An isoleucine on one of the target's strands lies at the heart of this site, with a helix on one side and a loop on the other. The target is a bacterial 4Fe-4S Mo/W bis-MGD-type domain-containing protein, possibly just one domain of it, and the binder is a 65-residue minibinder. All structures and outcomes here come from comparing computed models, not from measurement.

Target sequence: MEKRDLTCIGCPLGCQITVTMENGEVTDVKGNTCPRGDKYAREEVTNPTRVVTSIVKVEGGNLAAVSVKTKDVIPKGKIFDILDEIKPVVVKAPVKIGDVIVPNVAGTGVDVIATKNIQAV

Starting binder: GERMIKLFEEYMEMALPMQSEEAGEEAMQMVFDTFMDAAPRSLRRRIRRIHRRPRRRLRRKFAHQ

Here is the predicted structure of the unmutated complex.
């Protein structure tokens, strides 16, 4: 039996929700004040996804690193694999917003793209 | 565990040359937020401690206080 504590993001109220799980299945949700809180909690514990933001080293640019993000959401459990995969990547300036820095990162089918322009120096 | 901490430190070091610039502060915060989201709860205190450490490029300002 496992319990997960969450704060609902479905409305400004910010309910403190406790989710009880057994064998990977949600068995109880407590603390929500509306149906959206119940739904949010069940989805978050079973299929969490995130847009991942990080940085990549830039050579020859007016900044030493460029901010990047995954173009779409990825499974939360893949975040560390993504960070580990992009850490050794080095790009040469110039960099333009939207440039694909790492295609199909960590086998997710999602590209990592630049979110800032970096000028060559 | 230790690999995640080492990786976070390497990302923070990547941003250090920019630490006196707004973009550098944004990069360090972005990396911190991403690692706090990815890290198991047992590592969060260590990640916070590393993020709060004084940065070398700002030490002159602190030395005058």
């Amino acid at each position: 039996m496992e319990k997960r504590d969450l704060t609902c993001i479905g409305c400004p109220l910010g309910c403190q929700i406790t989710v009880t799980m057994e064998n990977g299945e949600v068995t109880d949700v407590k603390g929500n004040t509306c149906p959206r809180g119940d739904k949010y909690a069940r989805e978050e514990v079973t299929n969490p996804t995130r847009v991942v933001t990080s940085i990549v080293k830039v050579e020859g640019g007016n900044l030493a690193a460029v901010s990047v993000k995954t173009k779409d959401v990825i499974p939360k459990g893949k975040i560390f694999d993504i960070l580990d995969e992009i850490k050794p990547v080095v790009v040469k300036a110039p960099v333009k917003i939207g440039d694909v820095i790492v295609p199909n990162v960590a086998g997710t089918g999602v590209d990592v793209i630049a979110t800032k322009n970096i000028q060559a120096v | 565990g230790e690999r995640m901490i080492k990786l976070f430190e390497e990302y923070m070091e990547m941003a250090l040359p920019m630490q006196s610039e707004e973009a550098g502060e944004e990069a360090m915060q972005m990396v911190f937020d991403t690692f706090m989201d990815a890290a198991p709860r047992s590592l969060r205190r260590r990640i916070r401690r590393i993020h709060r450490r004084p940065r070398r490029r700002l030490r002159r300002k602190f030395a005058h206080q």

At the start, binder helix 1 runs along target F80, L83, D84 and K87 and reaches that isoleucine, I55. The following binder loop meets target L63 to A65, and helix 2 covers target T53 to I55 and forms salt bridges with R50 and K76.

## A27I in helix 2

Once A27I is made, the binder is predicted to grip the target more loosely than the starting design does. Isoleucine keeps alanine's contact with target I55 and adds S67, and binder Y11 gains a hydrogen bond to target S54. However, binder M30 leaves target S54 and S67, and binder M14 leaves target A65, suggesting that the extra bulk displaces its neighbours.

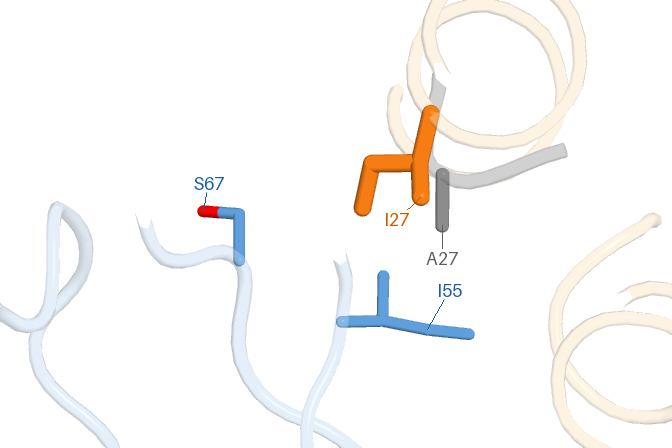
A27I beside target I55 and S67, with the old side chain gray, the new one orange and target residues blue. The close-ups each come from a single predicted structure, whose polar contacts are dashed; the text goes by what most predictions agree on, which may be fewer bonds.

## P17A in helix 1

The P17A variant is predicted to bind better and becomes the running best. Proline rests against target A64, whereas alanine only grazes it, and binder Q19 now settles against A64. Removing the rigid proline may let the adjoining loop fit more comfortably.

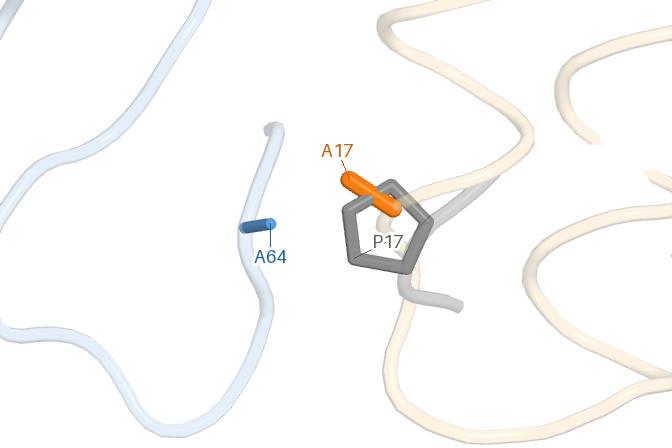
P17A beside target A64.

## Q19Y in the loop

Introduced into the running best, Q19Y produces a large loss in predicted binding. Glutamine touches target L63 and A64 and hydrogen-bonds to the A64 backbone, while tyrosine keeps only L63. Binder M14 also loses target A65, and binder M18 loses target L63. The ring probably cannot reproduce the slim amide's fit.

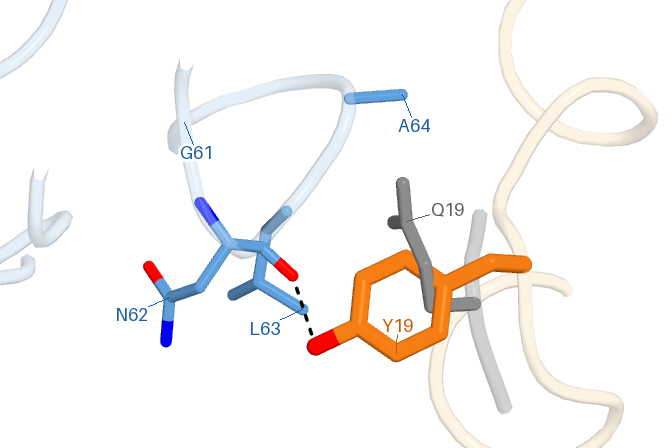
Q19Y with target G61, N62, L63 and A64.

## M14W in helix 1

After M14W, the binder is expected to bind far more loosely. Methionine lies among target I55, V56, K57, A65 and K87. The tryptophan variant cannot be placed reliably, so its contacts are unknown, though a rigid double ring may not fit where a flexible chain does.

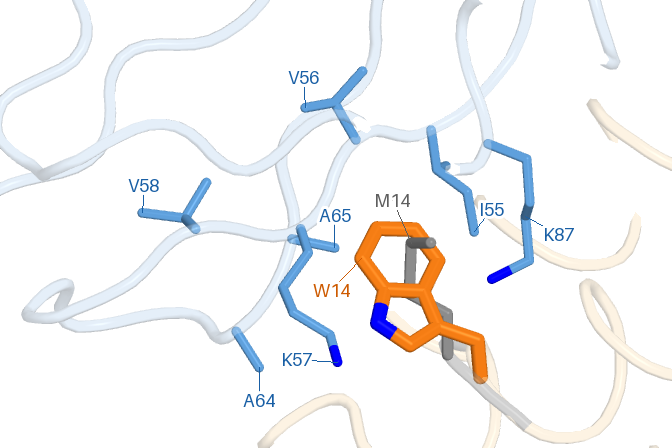
M14W with target I55, V56, K57, A65 and K87.

## F35L in helix 2

Once F35L is made, the modelled grip is far weaker than that of the running best. Both side chains touch target L83, so the contacts do not explain the loss. Phenylalanine may fill the space better or support the binder's own fold.

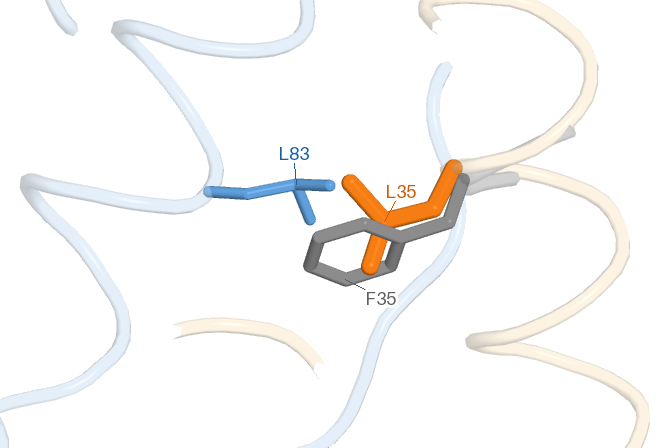
F35L next to target L83.

## A23K in helix 2

The A23K variant shows no predicted gain or loss and is not kept. Alanine only brushes target L63, while lysine lies against it, an added contact that appears to count for little.

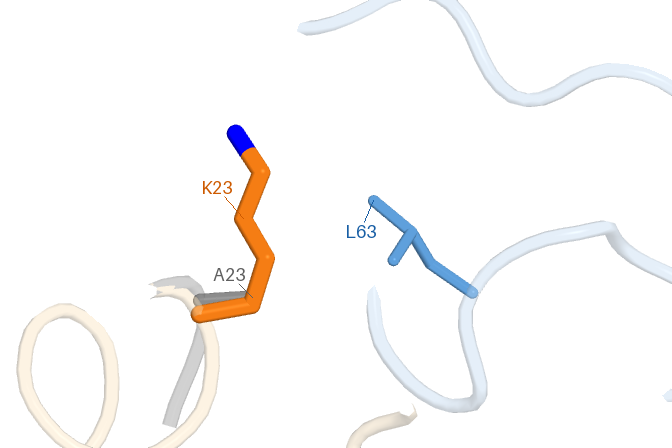
A23K next to target L63.

## M18F in the loop

Placed in the running best, M18F causes a large drop in computed binding. Methionine spans target L63, A64 and A65, whereas phenylalanine meets I55 and A65. Binder Q19 leaves target A64 and moves its hydrogen bond to the N62 backbone, and binder M30 loses target S67. The ring seems to pull the loop out of position.

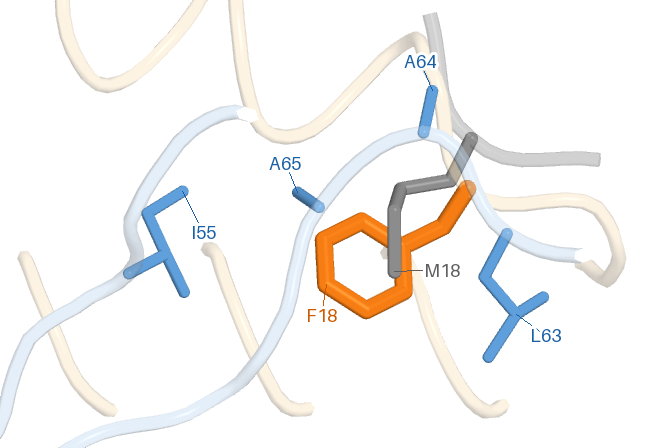
M18F with target I55, L63, A64 and A65.

## Q19R in the loop

After Q19R, the binder is predicted to bind more loosely. Arginine hydrogen-bonds to the backbone of target G61 but gives up L63 and A64. Both replacements for glutamine lose the bond to the A64 backbone, which suggests that it helps seat the loop.

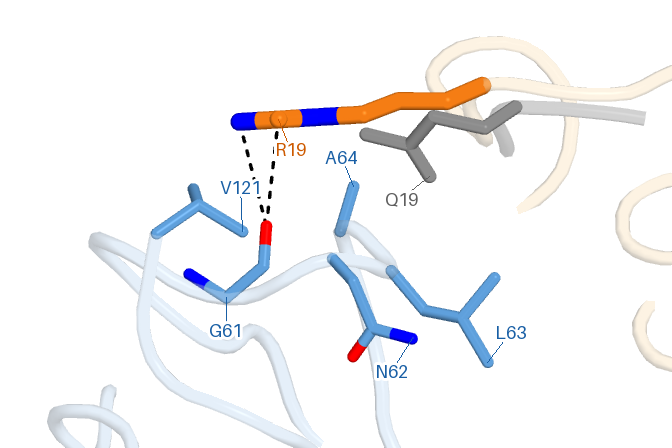
Q19R with target G61 to A64 and V121.

## T34A in helix 2

With T34A made, the binder is expected to grip about as tightly as the running best, which stays unchanged. Alanine still touches target L83 but lacks threonine's hydrogen bonds to target T53, and binder D37 loses its salt bridge to target R50. These polar contacts may do little more than repay the cost of shedding water.

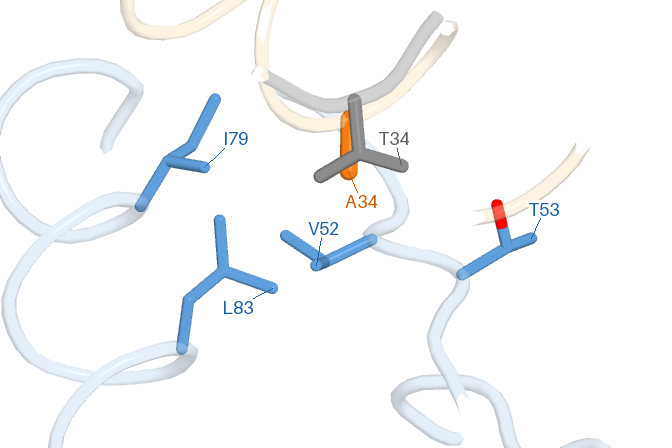
T34A with target V52, T53, I79 and L83.

## Y11I in helix 1

The Y11I variant is predicted to bind far worse and is dropped. Tyrosine lies against target I55, L83 and K87 and hydrogen-bonds to the backbones of L83 and K87. Isoleucine, shorter and without a hydroxyl, keeps only I55. Binder M14 and M18 also lose contacts, and a new salt bridge from binder E10 to target K87 does not compensate.

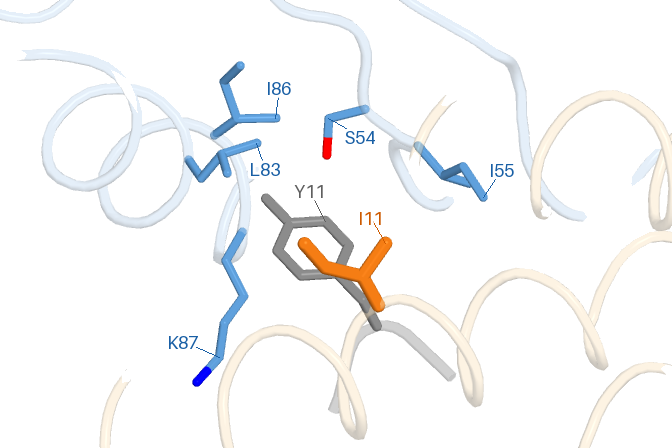
Y11I with target S54, I55, L83, I86 and K87.

## Y11L in helix 1

Introduced into the running best, Y11L produces a large loss in modelled binding. Leucine only skims target S54 and I55, while binder M18 comes away from target L63 and A64. Binder E10 again pairs with target K87, but a hydrophobic side chain alone apparently cannot replace tyrosine's reach and hydrogen bonds.

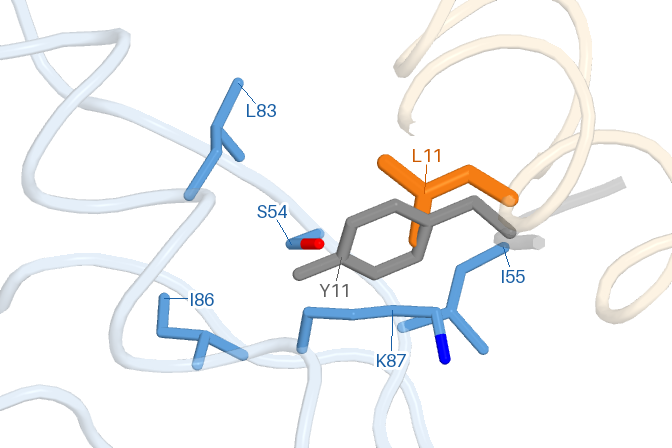
Y11L among target S54, I55, L83, I86 and K87.

## T34R in helix 2

After T34R, binding is expected to be weaker. Arginine touches target V52, T53 and L83 without threonine's hydrogen bonds. Alanine lacks those bonds too and is tolerated, so the likelier cause is arginine's bulk, or its positive charge near target R50.

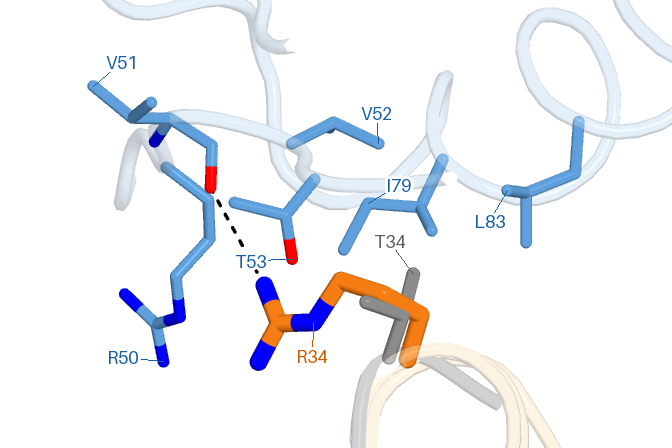
T34R with target R50, V52, T53, I79 and L83.

## Y11W in helix 1

Once Y11W is made, the binder is predicted to hold the target far more loosely than the running best does. No dependable bound arrangement emerges, so contacts cannot be compared. Tryptophan is aromatic but wider and lacks the hydroxyl, and it may not fit between target I55, L83 and K87.

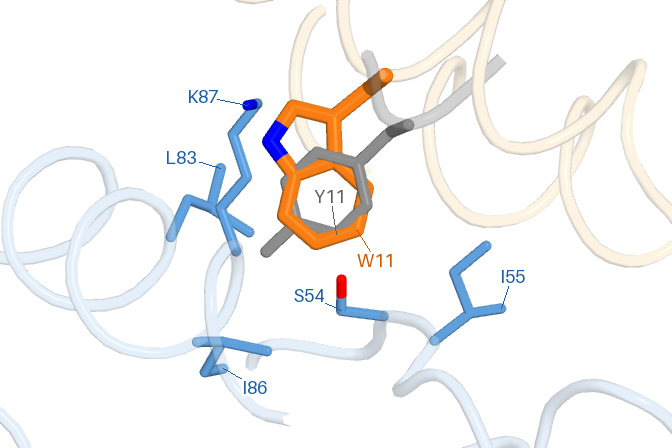
Y11W with target S54, I55, L83, I86 and K87.

## P54E in helix 3

The P54E variant is predicted to bind far better, and the mutation joins P17A in the running best. Neither residue at binder position 54 makes lasting contact with the target, and binder Q19 merely loses its packing against target A64, so the contacts do not explain the gain. Replacing proline may steady helix 3, and glutamate may offset that helix's dense positive charge.

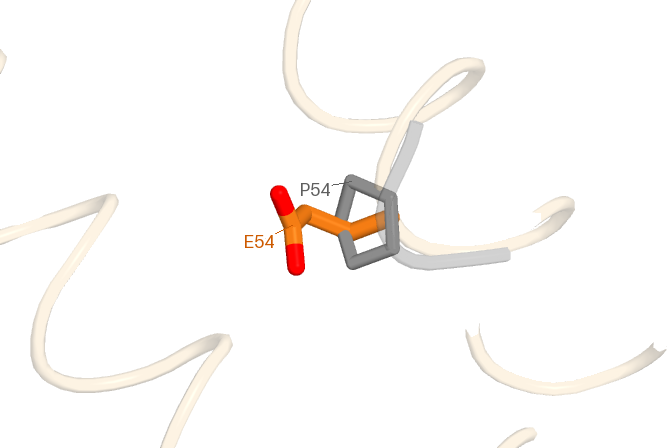
P54E on the binder, with no target residue near enough to draw.

## L7Y in helix 1

Added to the running best, L7Y lowers predicted binding. Leucine contacts target F80, L83, D84 and K87. Tyrosine gains a hydrogen bond to D84 but loses L83, and binder M14 loses target K87. Hydrophobic fit seems to matter more here than the new bond or an accompanying salt bridge from binder E10 to target K87.

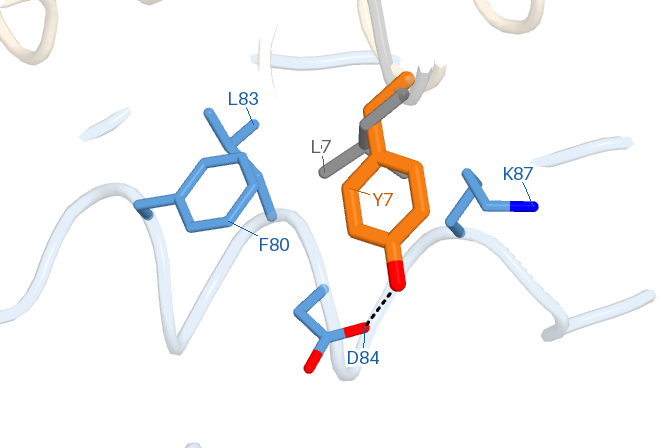
L7Y against target F80, L83, D84 and K87.

## Y11M in helix 1

After Y11M, the binder is expected to bind more loosely. Methionine reaches target L83 and K87 but loses I55 and the backbone hydrogen bonds. Staying in touch with the target helix may explain why it costs less than isoleucine or leucine, although those variants lack P54E.

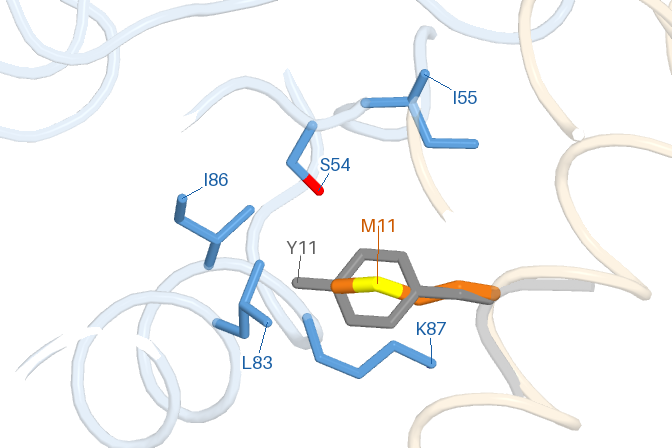
Y11M among target S54, I55, L83, I86 and K87.

## A27F in helix 2

With A27F made, the computed grip is far weaker than that of the running best. Alanine touches only target I55, while phenylalanine also reaches A65, V66 and S67. The added contacts do not account for a loss, but the result fits with A27I: larger side chains probably keep helix 2 from sitting close.

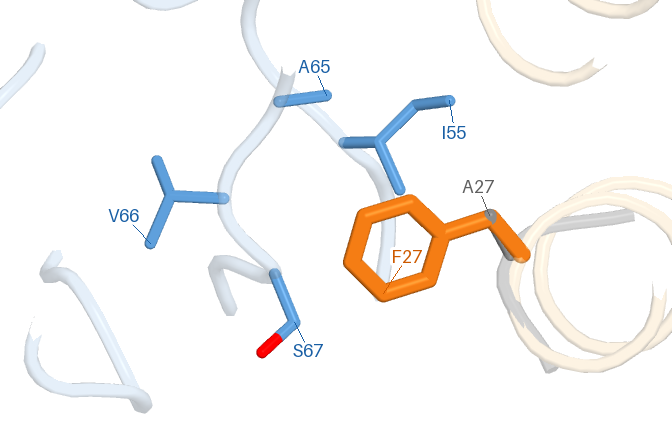
A27F with target I55, A65, V66 and S67.

## Y11S in helix 1

The Y11S variant is predicted to bind far worse and is dropped. Serine just grazes target I55 and loses L83 and K87. Binder M14 also leaves target K87, though binder E10 forms a salt bridge to it. Serine's hydroxyl presumably sits too close to its own backbone to reach tyrosine's partners.

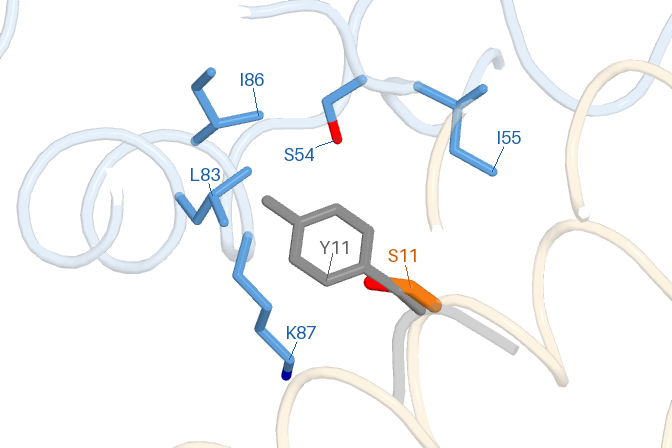
Y11S with target S54, I55, L83, I86 and K87.

## The final design and what the target wants

The overall best carries P17A and P54E. It is predicted to bind far better than the start, with a confidently modelled interface.

Final binder: GERMIKLFEEYMEMALAMQSEEAGEEAMQMVFDTFMDAAPRSLRRRIRRIHRRERRRLRRKFAHQ

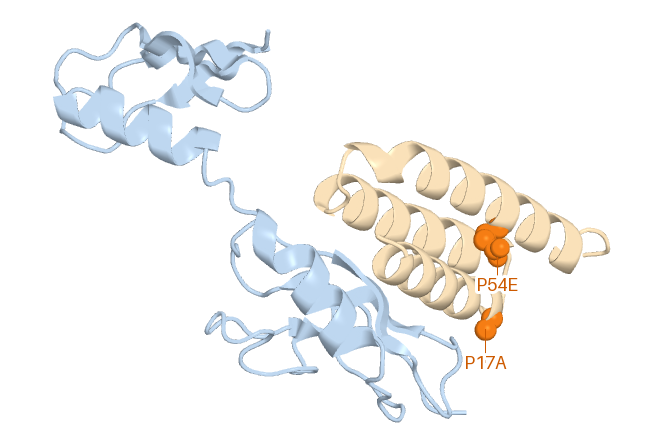
The whole final complex, with the target pale blue, the binder pale orange and the side chains changed by P17A and P54E as orange spheres.

The predictions favor a closely fitted hydrophobic surface over target I55 and L83. Binder position 11 wants tyrosine, whose ring spans both while its hydroxyl reaches the target backbone. Around it, the models prefer leucine at binder position 7, flexible methionines at 14 and 18, a small alanine at 27 and phenylalanine at 35. Glutamine at 19 ties the binder loop to the backbone of target A64.

Binder position 23 tolerates lysine, and 34 accepts threonine or alanine but disfavors arginine. The predictions argue against large rings at 7, 14, 18, 19 and 27, even where they add contacts. They also favor replacing the helical prolines at 17 and 54, with alanine and glutamate respectively, although neither replacement makes appreciable contact with the target.